Biochemist: How does a nanobody grip a site that mixes exposed strand backbone, greasy side chains, histidines and acidic groups? Our target is the HPr-rel-A system PqqD family peptide chaperone from Sedimenticola.

Target: MNLNGASLKVSHSAWSLATSGEYHWAQWNDSDEIVLYFTGSGDTFLISYFGYLLLDALKGSPKTAEDLDKLLSASDSIPHDLLPIPKEMIDSHLFHFQKLGLIEL

Starting nanobody: QVQLVESGGGLVQAGGSLRLSCTASGRTFGVQGSAWFRQAPGKERDRVSAIRRSGSRTWYHDSVKGRFTISRDNAKNTVYLQMNSLKPEDTAVYYCAAFADENGNDYVLKLYWGQGTQVTVSS

Modelled complex:
């Protein structure tokens, strides 16, 4: 029985980068935060380094939240003290990216 | 939406001082940080200084350290840039930026820009 939760849909849906534009990245010199310019909306975003890794992992093919967890957990780019990756950390980033038009189903 | 209005720019002689202000209005509850950028003629827009809403961290470009001070007045939703010992190379359009999310998260933020204010430093 589906419990009507939005988090359940996010967890099983495969996400893709939005096709309406290109992603241009730059670093803040003083932090782990990444600036993203998305040409599809013309908007600029400040995102966490973890958020950058999620978007980078979506290049090439659609991935579910579980796929992203497995991929990032095996990556040398993730600090050991972040493992295991909290489920809500992935889900909340995907939620905000979707609301901002940066990813789509 | 958050709206930003800069003020305080103008013409000043080298060695002088100016204080820039950036007042946020609209949906200000989600603003998590602010920054000043500048763009000199023929150059890309560069970050000058930044401050988090909590006040936990400030940042300054090396070219302005010791001369510029960023501060905020949370009651007025205003961020200031005090610019002292101004040099001709500080001549630029100065832009206020705010990083915000309507749900209050601090890790995926949209950048909002002001319209800019001209600062001209004559020798």
């Amino acid at each position: 029985m589906n419990l009507n939760g939005a988090s359940l849909k996010v967890s099983h849906s495969a996400w893709s980068l939005a096709t309406s534009g290109e992603y241009h990245w730059a670093q803040w010199n003083d932090s782990d935060e990444i600036v993203l310019y998305f040409t599809g909306s013309g908007d600029t975003f400040l995102i966490s380094y973890f958020g950058y890794l999620l978007l980078d992992a979506l290049k090439g093919s659609p991935k579910t939240a579980e796929d992203l967890d497995k991929l990032l957990s095996a990556s040398d780019s993730i600090p050991h003290d972040l493992l295991p990756i909290p489920k809500e950390m992935i889900d909340s980033h995907l939620f905000h990216f979707q609301k901002l038009g940066l990813i789509e189903l | 939406q958050v709206q930003l209005v800069e003020s305080g720019g103008g013409l000043v002689q080298a060695g002088g001082s100016l204080r820039l202000s950036c007042t946020a209005s609209g949906r200000t509850f989600g603003v998590q940080g602010s920054a000043w950028f500048r763009q000199a003629p023929g150059k890309e827009r560069d970050r000058v200084s930044a401050i988090r809403r909590s006040g936990s961290r400030t940042w300054y470009h090396d070219s302005v350290k010791g001369r510029f001070t960023i501060s905020r007045d949370n009651a007025k939703n205003t961020v200031y840039l005090q610019m002292n010992s101004l040099k001709p190379e500080d001549t630029a359009v100065y832009y206020c930026a705010a990083f915000a999310d309507e749900n209050g998260n601090d890790y995926v933020l949209k950048l909002y820009w002001g319209q800019g204010t001209q600062v001209t430093v004559s020798s």

Structural biologist: The structures and effects we discuss come from a computational model, so they are plausible predictions that no measurement has confirmed. Numbering runs sequentially along each chain, without an antibody scheme.

Biochemist: Take tyrosine in place of both Phe99 and Val108, in the nanobody's CDR3 loop.

Structural biologist: Phe99 rests on target Trp28 and Leu46, and Val108 on target Ile47, His96 and Phe97. This mutant is predicted to diminish binding greatly. Tyr99 keeps the same partners, but Tyr108 lies against target Phe45, His96 and Leu100. A backbone hydrogen bond to target Ser48 and a salt bridge to target Lys99 disappear, suggesting that added bulk displaces the loop.

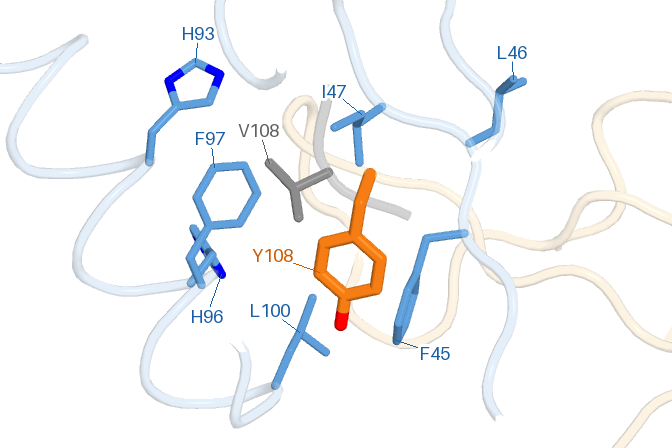
Tyrosine in place of Val108 near target Phe45, His96 and Leu100, with the old side chain gray, the new orange and the target blue. The close-ups each come from a single predicted structure, whose polar contacts are dashed; the text counts only contacts that most of the models share.

Biochemist: Back on the starting design, what about isoleucine in place of Gly33 and phenylalanine in place of Tyr107?

Structural biologist: Gly33, in CDR1, has no stable contact. Tyr107, in CDR3, lies against target His93 and His96 and hydrogen-bonds to Ser92 on the same helix. The pair is predicted to boost binding, making this the best design so far. Phe107 packs against all three and keeps the backbone bond to target Ser48, while Ile33 grazes target Glu33 and Leu46. The hydroxyl may not repay the cost of shedding water, though either mutation could be responsible.

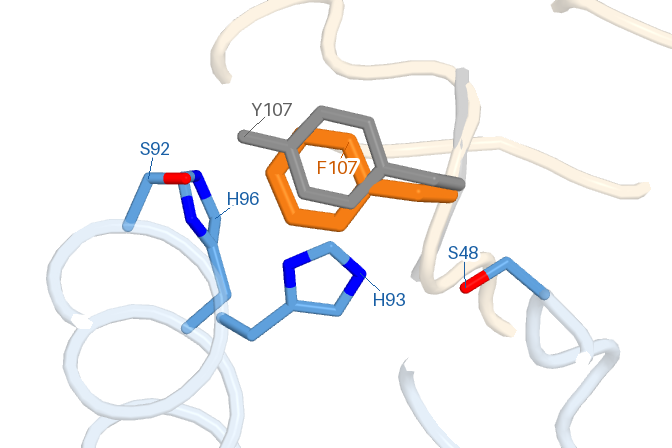
Phenylalanine in place of Tyr107, with target Ser48, Ser92, His93 and His96.

Biochemist: Building on that, phenylalanine in place of Asn103 and glycine in place of Asp106?

Structural biologist: Both are in CDR3, where Asn103 brushes target Phe95, His96 and Lys99, and Asp106 brushes target Glu33. Predicted binding hardly changes, so neither is kept. Phe103 settles against target His96 and Leu100, Gly106 makes no lasting contact, and nanobody Val108 loses target Phe97. Gains and losses may cancel.

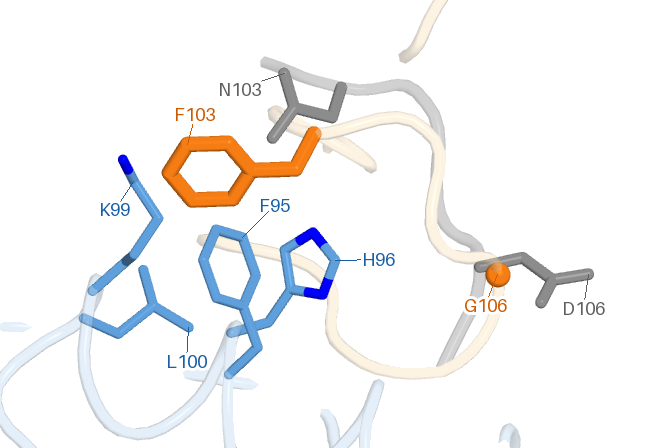
Phenylalanine in place of Asn103 and glycine in place of Asp106, with target His96 and Leu100.

Biochemist: And glutamate in place of Phe107, with isoleucine in place of Leu109?

Structural biologist: Phe107 covers the target helix, and Leu109 pairs its backbone with target Leu46. These mutations are predicted to diminish binding sharply. Glu107 hydrogen-bonds to target Ser92 and His96 but loses the backbone bond to Ser48, whereas Ile109 keeps its pairing and adds packing. Trading a ring for a partly buried charge is the likelier cost.

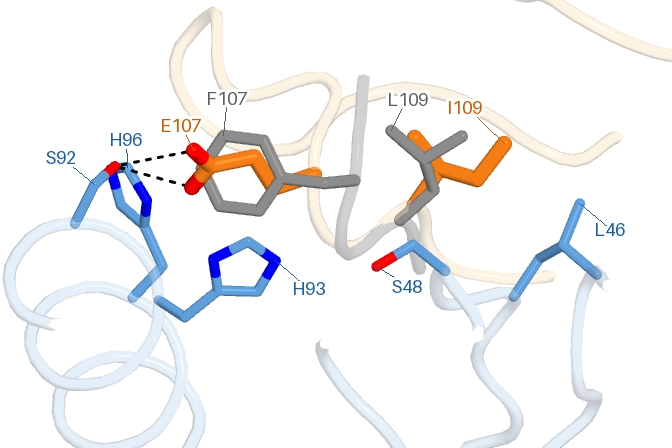
Glutamate in place of Phe107 and isoleucine in place of Leu109, with target Leu46, Ser48, Ser92 and His96.

Biochemist: Further along CDR3, arginine in place of Lys110 and histidine in place of Leu111?

Structural biologist: Lys110 forms a salt bridge with target Asp43 and leans on Phe45, while Leu111 packs and pairs backbones with target Thr44. Binding is predicted to diminish greatly. The model cannot place this mutant reliably, so there are no new contacts to explain why.

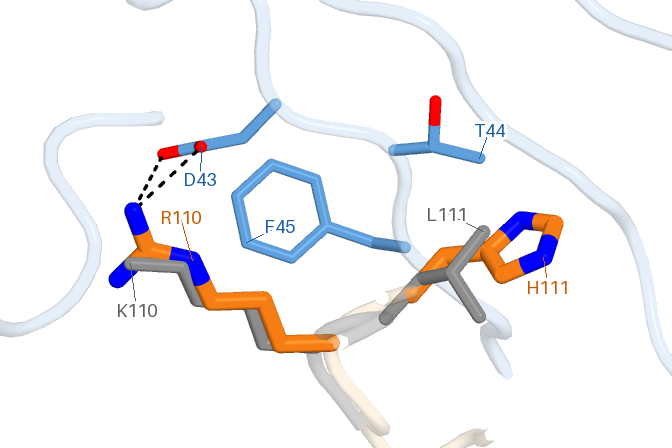
Arginine in place of Lys110 and histidine in place of Leu111, with target Asp43, Thr44 and Phe45.

Biochemist: What of glycine in place of Ser56, with phenylalanine in place of Asn103?

Structural biologist: Ser56, in CDR2, has no regular partner, and Asn103 skims the target helix. The prediction leaves binding about level. Phe103 meets target His96 and Gly56 stays unengaged, so the extra packing apparently adds little.

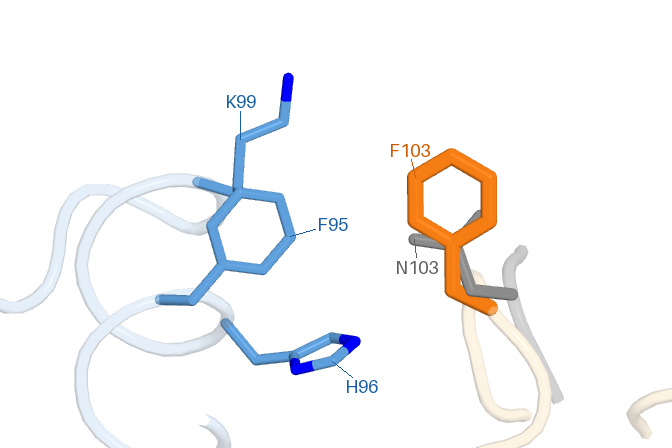
Phenylalanine in place of Asn103, with target Phe95, His96 and Lys99.

Biochemist: Isoleucine in place of Arg52, and tyrosine in place of Phe99?

Structural biologist: Arg52, in CDR2, forms a salt bridge with target Glu33, and Phe99 sits on target Trp28 and Leu46. Together they are predicted to diminish binding severely. Ile52 loses the bridge, while Tyr99 retains the ring's contacts. Both the missing charge pair and a hydroxyl in greasy surroundings could hurt.

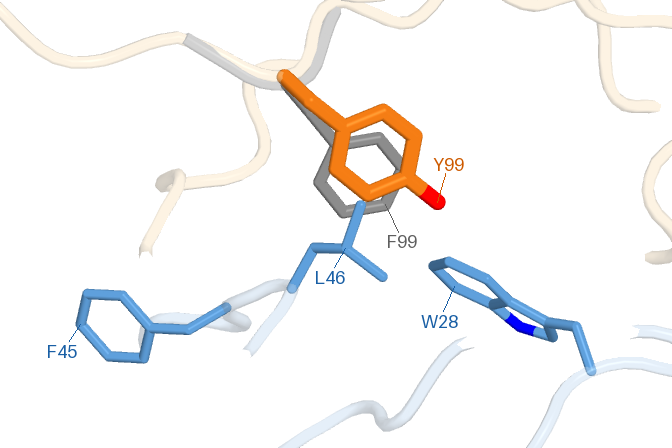
Tyrosine in place of Phe99, with target Trp28, Phe45 and Leu46.

Biochemist: How about tryptophan in place of Phe99, with isoleucine in place of Leu109?

Structural biologist: Both original residues meet target Leu46, and Phe99 also meets Trp28. The model predicts greatly diminished binding. Those contacts survive, and nanobody Ile33 even gains target Trp28, so contacts alone don't explain it. A larger ring or branching near the backbone might strain the fit.

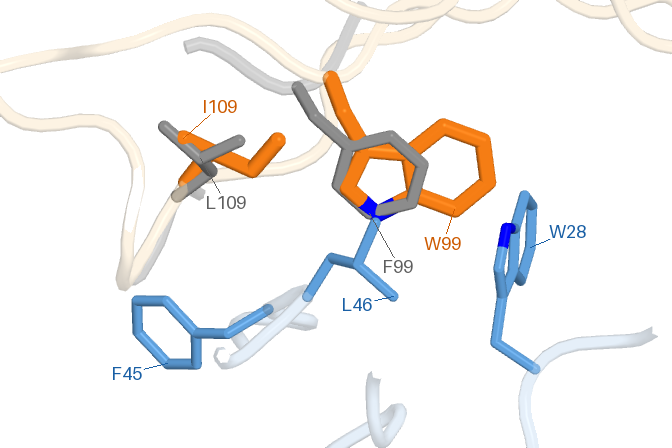
Tryptophan in place of Phe99 and isoleucine in place of Leu109, with target Trp28, Phe45 and Leu46.

Biochemist: Tyrosine in place of Phe99, with asparagine in place of Asp106?

Structural biologist: Phe99 has its Trp28 and Leu46 patch on the target, and Asp106 only just reaches target Glu33. This is predicted to diminish binding. Tyr99 stays on the patch, and Asn106 has no steady partner. Every mutant replacing Phe99 fares worse, which suggests a preference for phenylalanine, although none changes it alone.

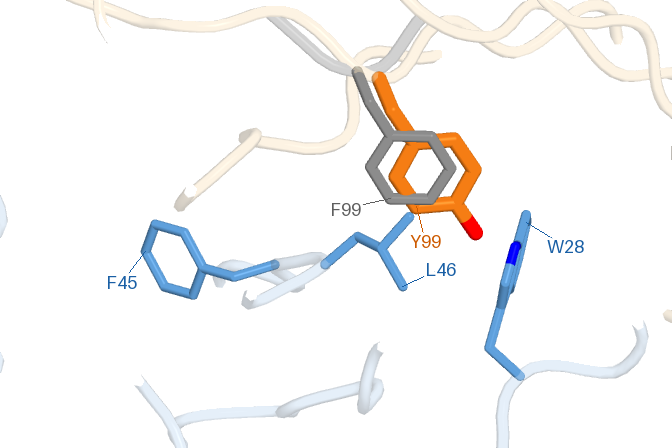
Tyrosine in place of Phe99, beside target Trp28 and Leu46.

Biochemist: Threonine in place of Gly55, and valine in place of Asn105?

Structural biologist: Gly55, in CDR2, makes no stable contact, while Asn105, in CDR3, touches and hydrogen-bonds to target His96. The combination is predicted to boost binding, and both join the best design so far. Val105 packs against His96 without the hydrogen bond, and nanobody Phe107 gains target Phe97. Nonpolar packing may suit this helix better, though Thr55, still without a partner, could contribute indirectly.

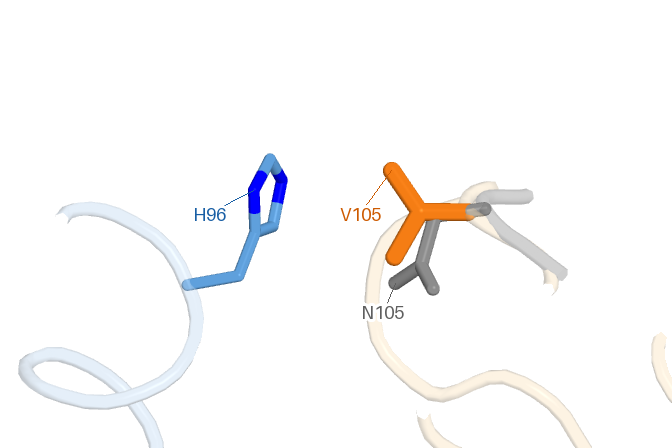
Valine in place of Asn105, with target His96.

Biochemist: From there, asparagine in place of both Arg52 and Phe107?

Structural biologist: Arg52 pairs with target Glu33, and Phe107 now spans target His93, His96 and Phe97. Here binding is predicted to diminish steeply. The salt bridge goes. Asn107 hydrogen-bonds to target Ser92 and still touches His93, but loses the other rings and the Ser48 backbone bond. Probably two anchors weaken at once.

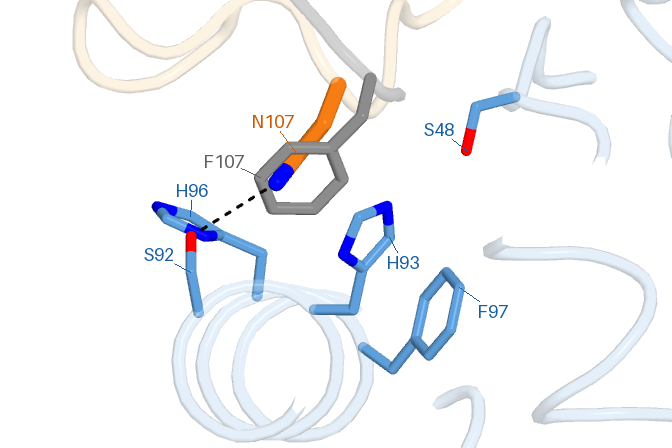
Asparagine in place of Phe107, with target Ser48, Ser92, His93, His96 and Phe97.

Biochemist: Serine in place of Arg57, with phenylalanine in place of Asn103?

Structural biologist: Arg57, in CDR2, grazes target Asp30, and Asn103 now rests on target His96. Little change in binding is predicted. Ser57 lets go, while Phe103 adds target Lys99 and Leu100. However, nanobody Glu102 loses that leucine and nanobody Trp59 loses Asp30, perhaps offsetting the gain.

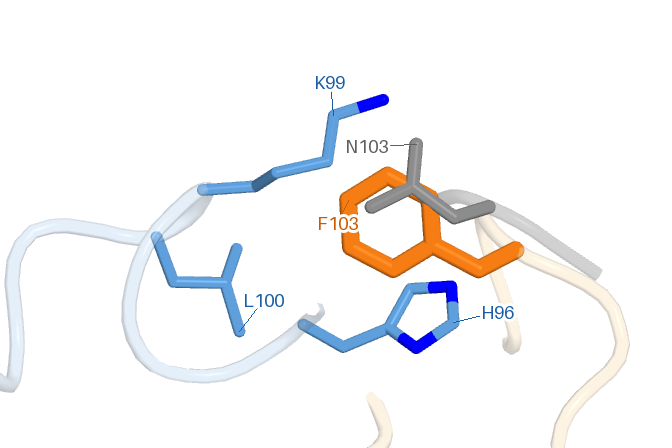
Phenylalanine in place of Asn103, with target His96, Lys99 and Leu100.

Biochemist: And histidine in place of Arg53, again with phenylalanine in place of Asn103?

Structural biologist: Arg53, in CDR2, lacks a steady partner, and Asn103 touches target His96. Computed binding is essentially unchanged. His53 stays free, and Phe103 covers target His96, Lys99 and Leu100. Nanobody Arg47 gains target Asn29 as nanobody Trp59 loses Asp30. A broader footprint at position 103 seems to bring no net benefit.

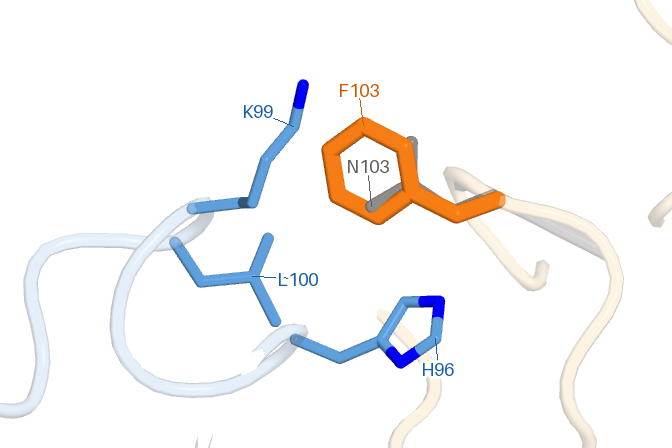
Phenylalanine in place of Asn103, beside target His96, Lys99 and Leu100.

Biochemist: Threonine in place of Trp59, and glutamine in place of Phe107?

Structural biologist: Trp59, in CDR2, lies on the target loop at Asn29 and Asp30, and Phe107 on the helix rings. This mutant is predicted to diminish binding. Thr59 merely brushes Asn29. Gln107 keeps target Ser48 and His93 and hydrogen-bonds to Ser92, but gives up His96 and Phe97. The new bond probably cannot replace two aromatic surfaces.

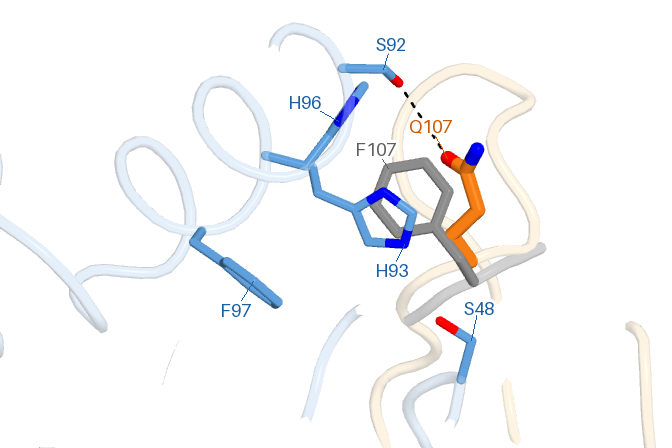
Glutamine in place of Phe107, with target Ser48, Ser92, His93, His96 and Phe97.

Biochemist: Serine in place of Arg57, with phenylalanine in place of Trp59?

Structural biologist: Arg57 skims target Asp30, and Trp59 covers both it and Asn29. Binding is predicted to hold about steady. Only Phe59 against Asn29 remains, suggesting that a smaller ring suffices and the Asp30 contact is dispensable.

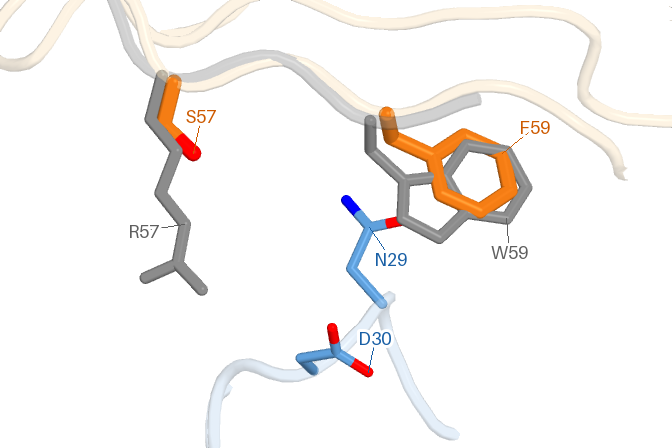
Serine in place of Arg57 and phenylalanine in place of Trp59, with target Asn29 and Asp30.

Biochemist: Tyrosine in place of Phe107, with isoleucine in place of Leu109?

Structural biologist: Phe107 touches target His93, His96 and Phe97, while Leu109 packs and pairs with target Leu46. The pair is predicted to diminish binding. Tyr107 hydrogen-bonds to target Ser92 and His96 but stops packing against His96 and Phe97, and Ile109 keeps leucine's contacts. The hydroxyl may draw the ring off its seat, although every mutant containing Ile109 also fares worse.

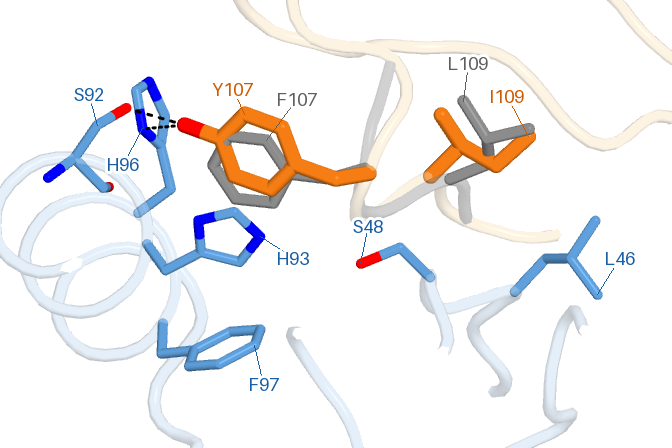
Tyrosine in place of Phe107 and isoleucine in place of Leu109, with target Leu46, Ser92, His96 and Phe97.

Biochemist: Which design comes out best overall?

Structural biologist: The one carrying Ile33, Thr55, Val105 and Phe107, which together are predicted to boost binding greatly over the start. Its interface is modelled with confidence.

Final nanobody: QVQLVESGGGLVQAGGSLRLSCTASGRTFGVQISAWFRQAPGKERDRVSAIRRSTSRTWYHDSVKGRFTISRDNAKNTVYLQMNSLKPEDTAVYYCAAFADENGVDFVLKLYWGQGTQVTVSS

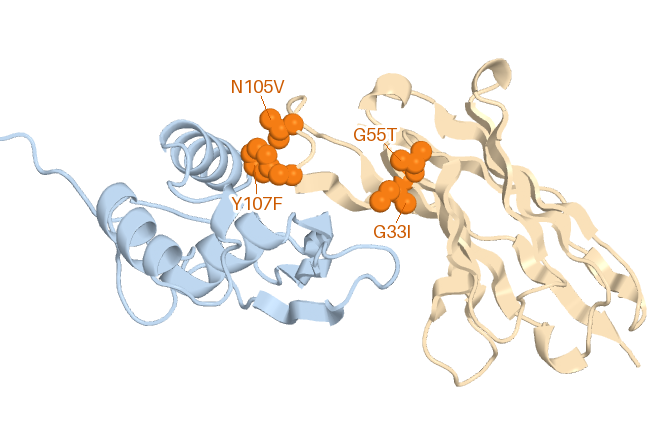
The final complex, with the target pale blue, the nanobody pale orange and side chains that differ from the start as orange spheres.

Biochemist: So what does this target want from a binder?

Structural biologist: The predictions favor a CDR3 whose backbone at positions 107, 109 and 111 pairs with target Ser48, Leu46 and Thr44. They favor nonpolar side chains against the target helix, namely phenylalanine at 107 and compact valines at 105 and 108, plus Phe99 on target Trp28 and Leu46. Nanobody Arg52 and Lys110 supply positive charges for target Glu33 and Asp43. Either tryptophan or phenylalanine serves at 59, and a ring at 103 is tolerated without evident gain.

Because the mutations come in pairs, individual preferences remain inferences. Still, the predictions argue against polar groups at 107, larger residues at 99 or 108, isoleucine at 109, removing the charge at 52, and replacing Lys110 and Leu111 together.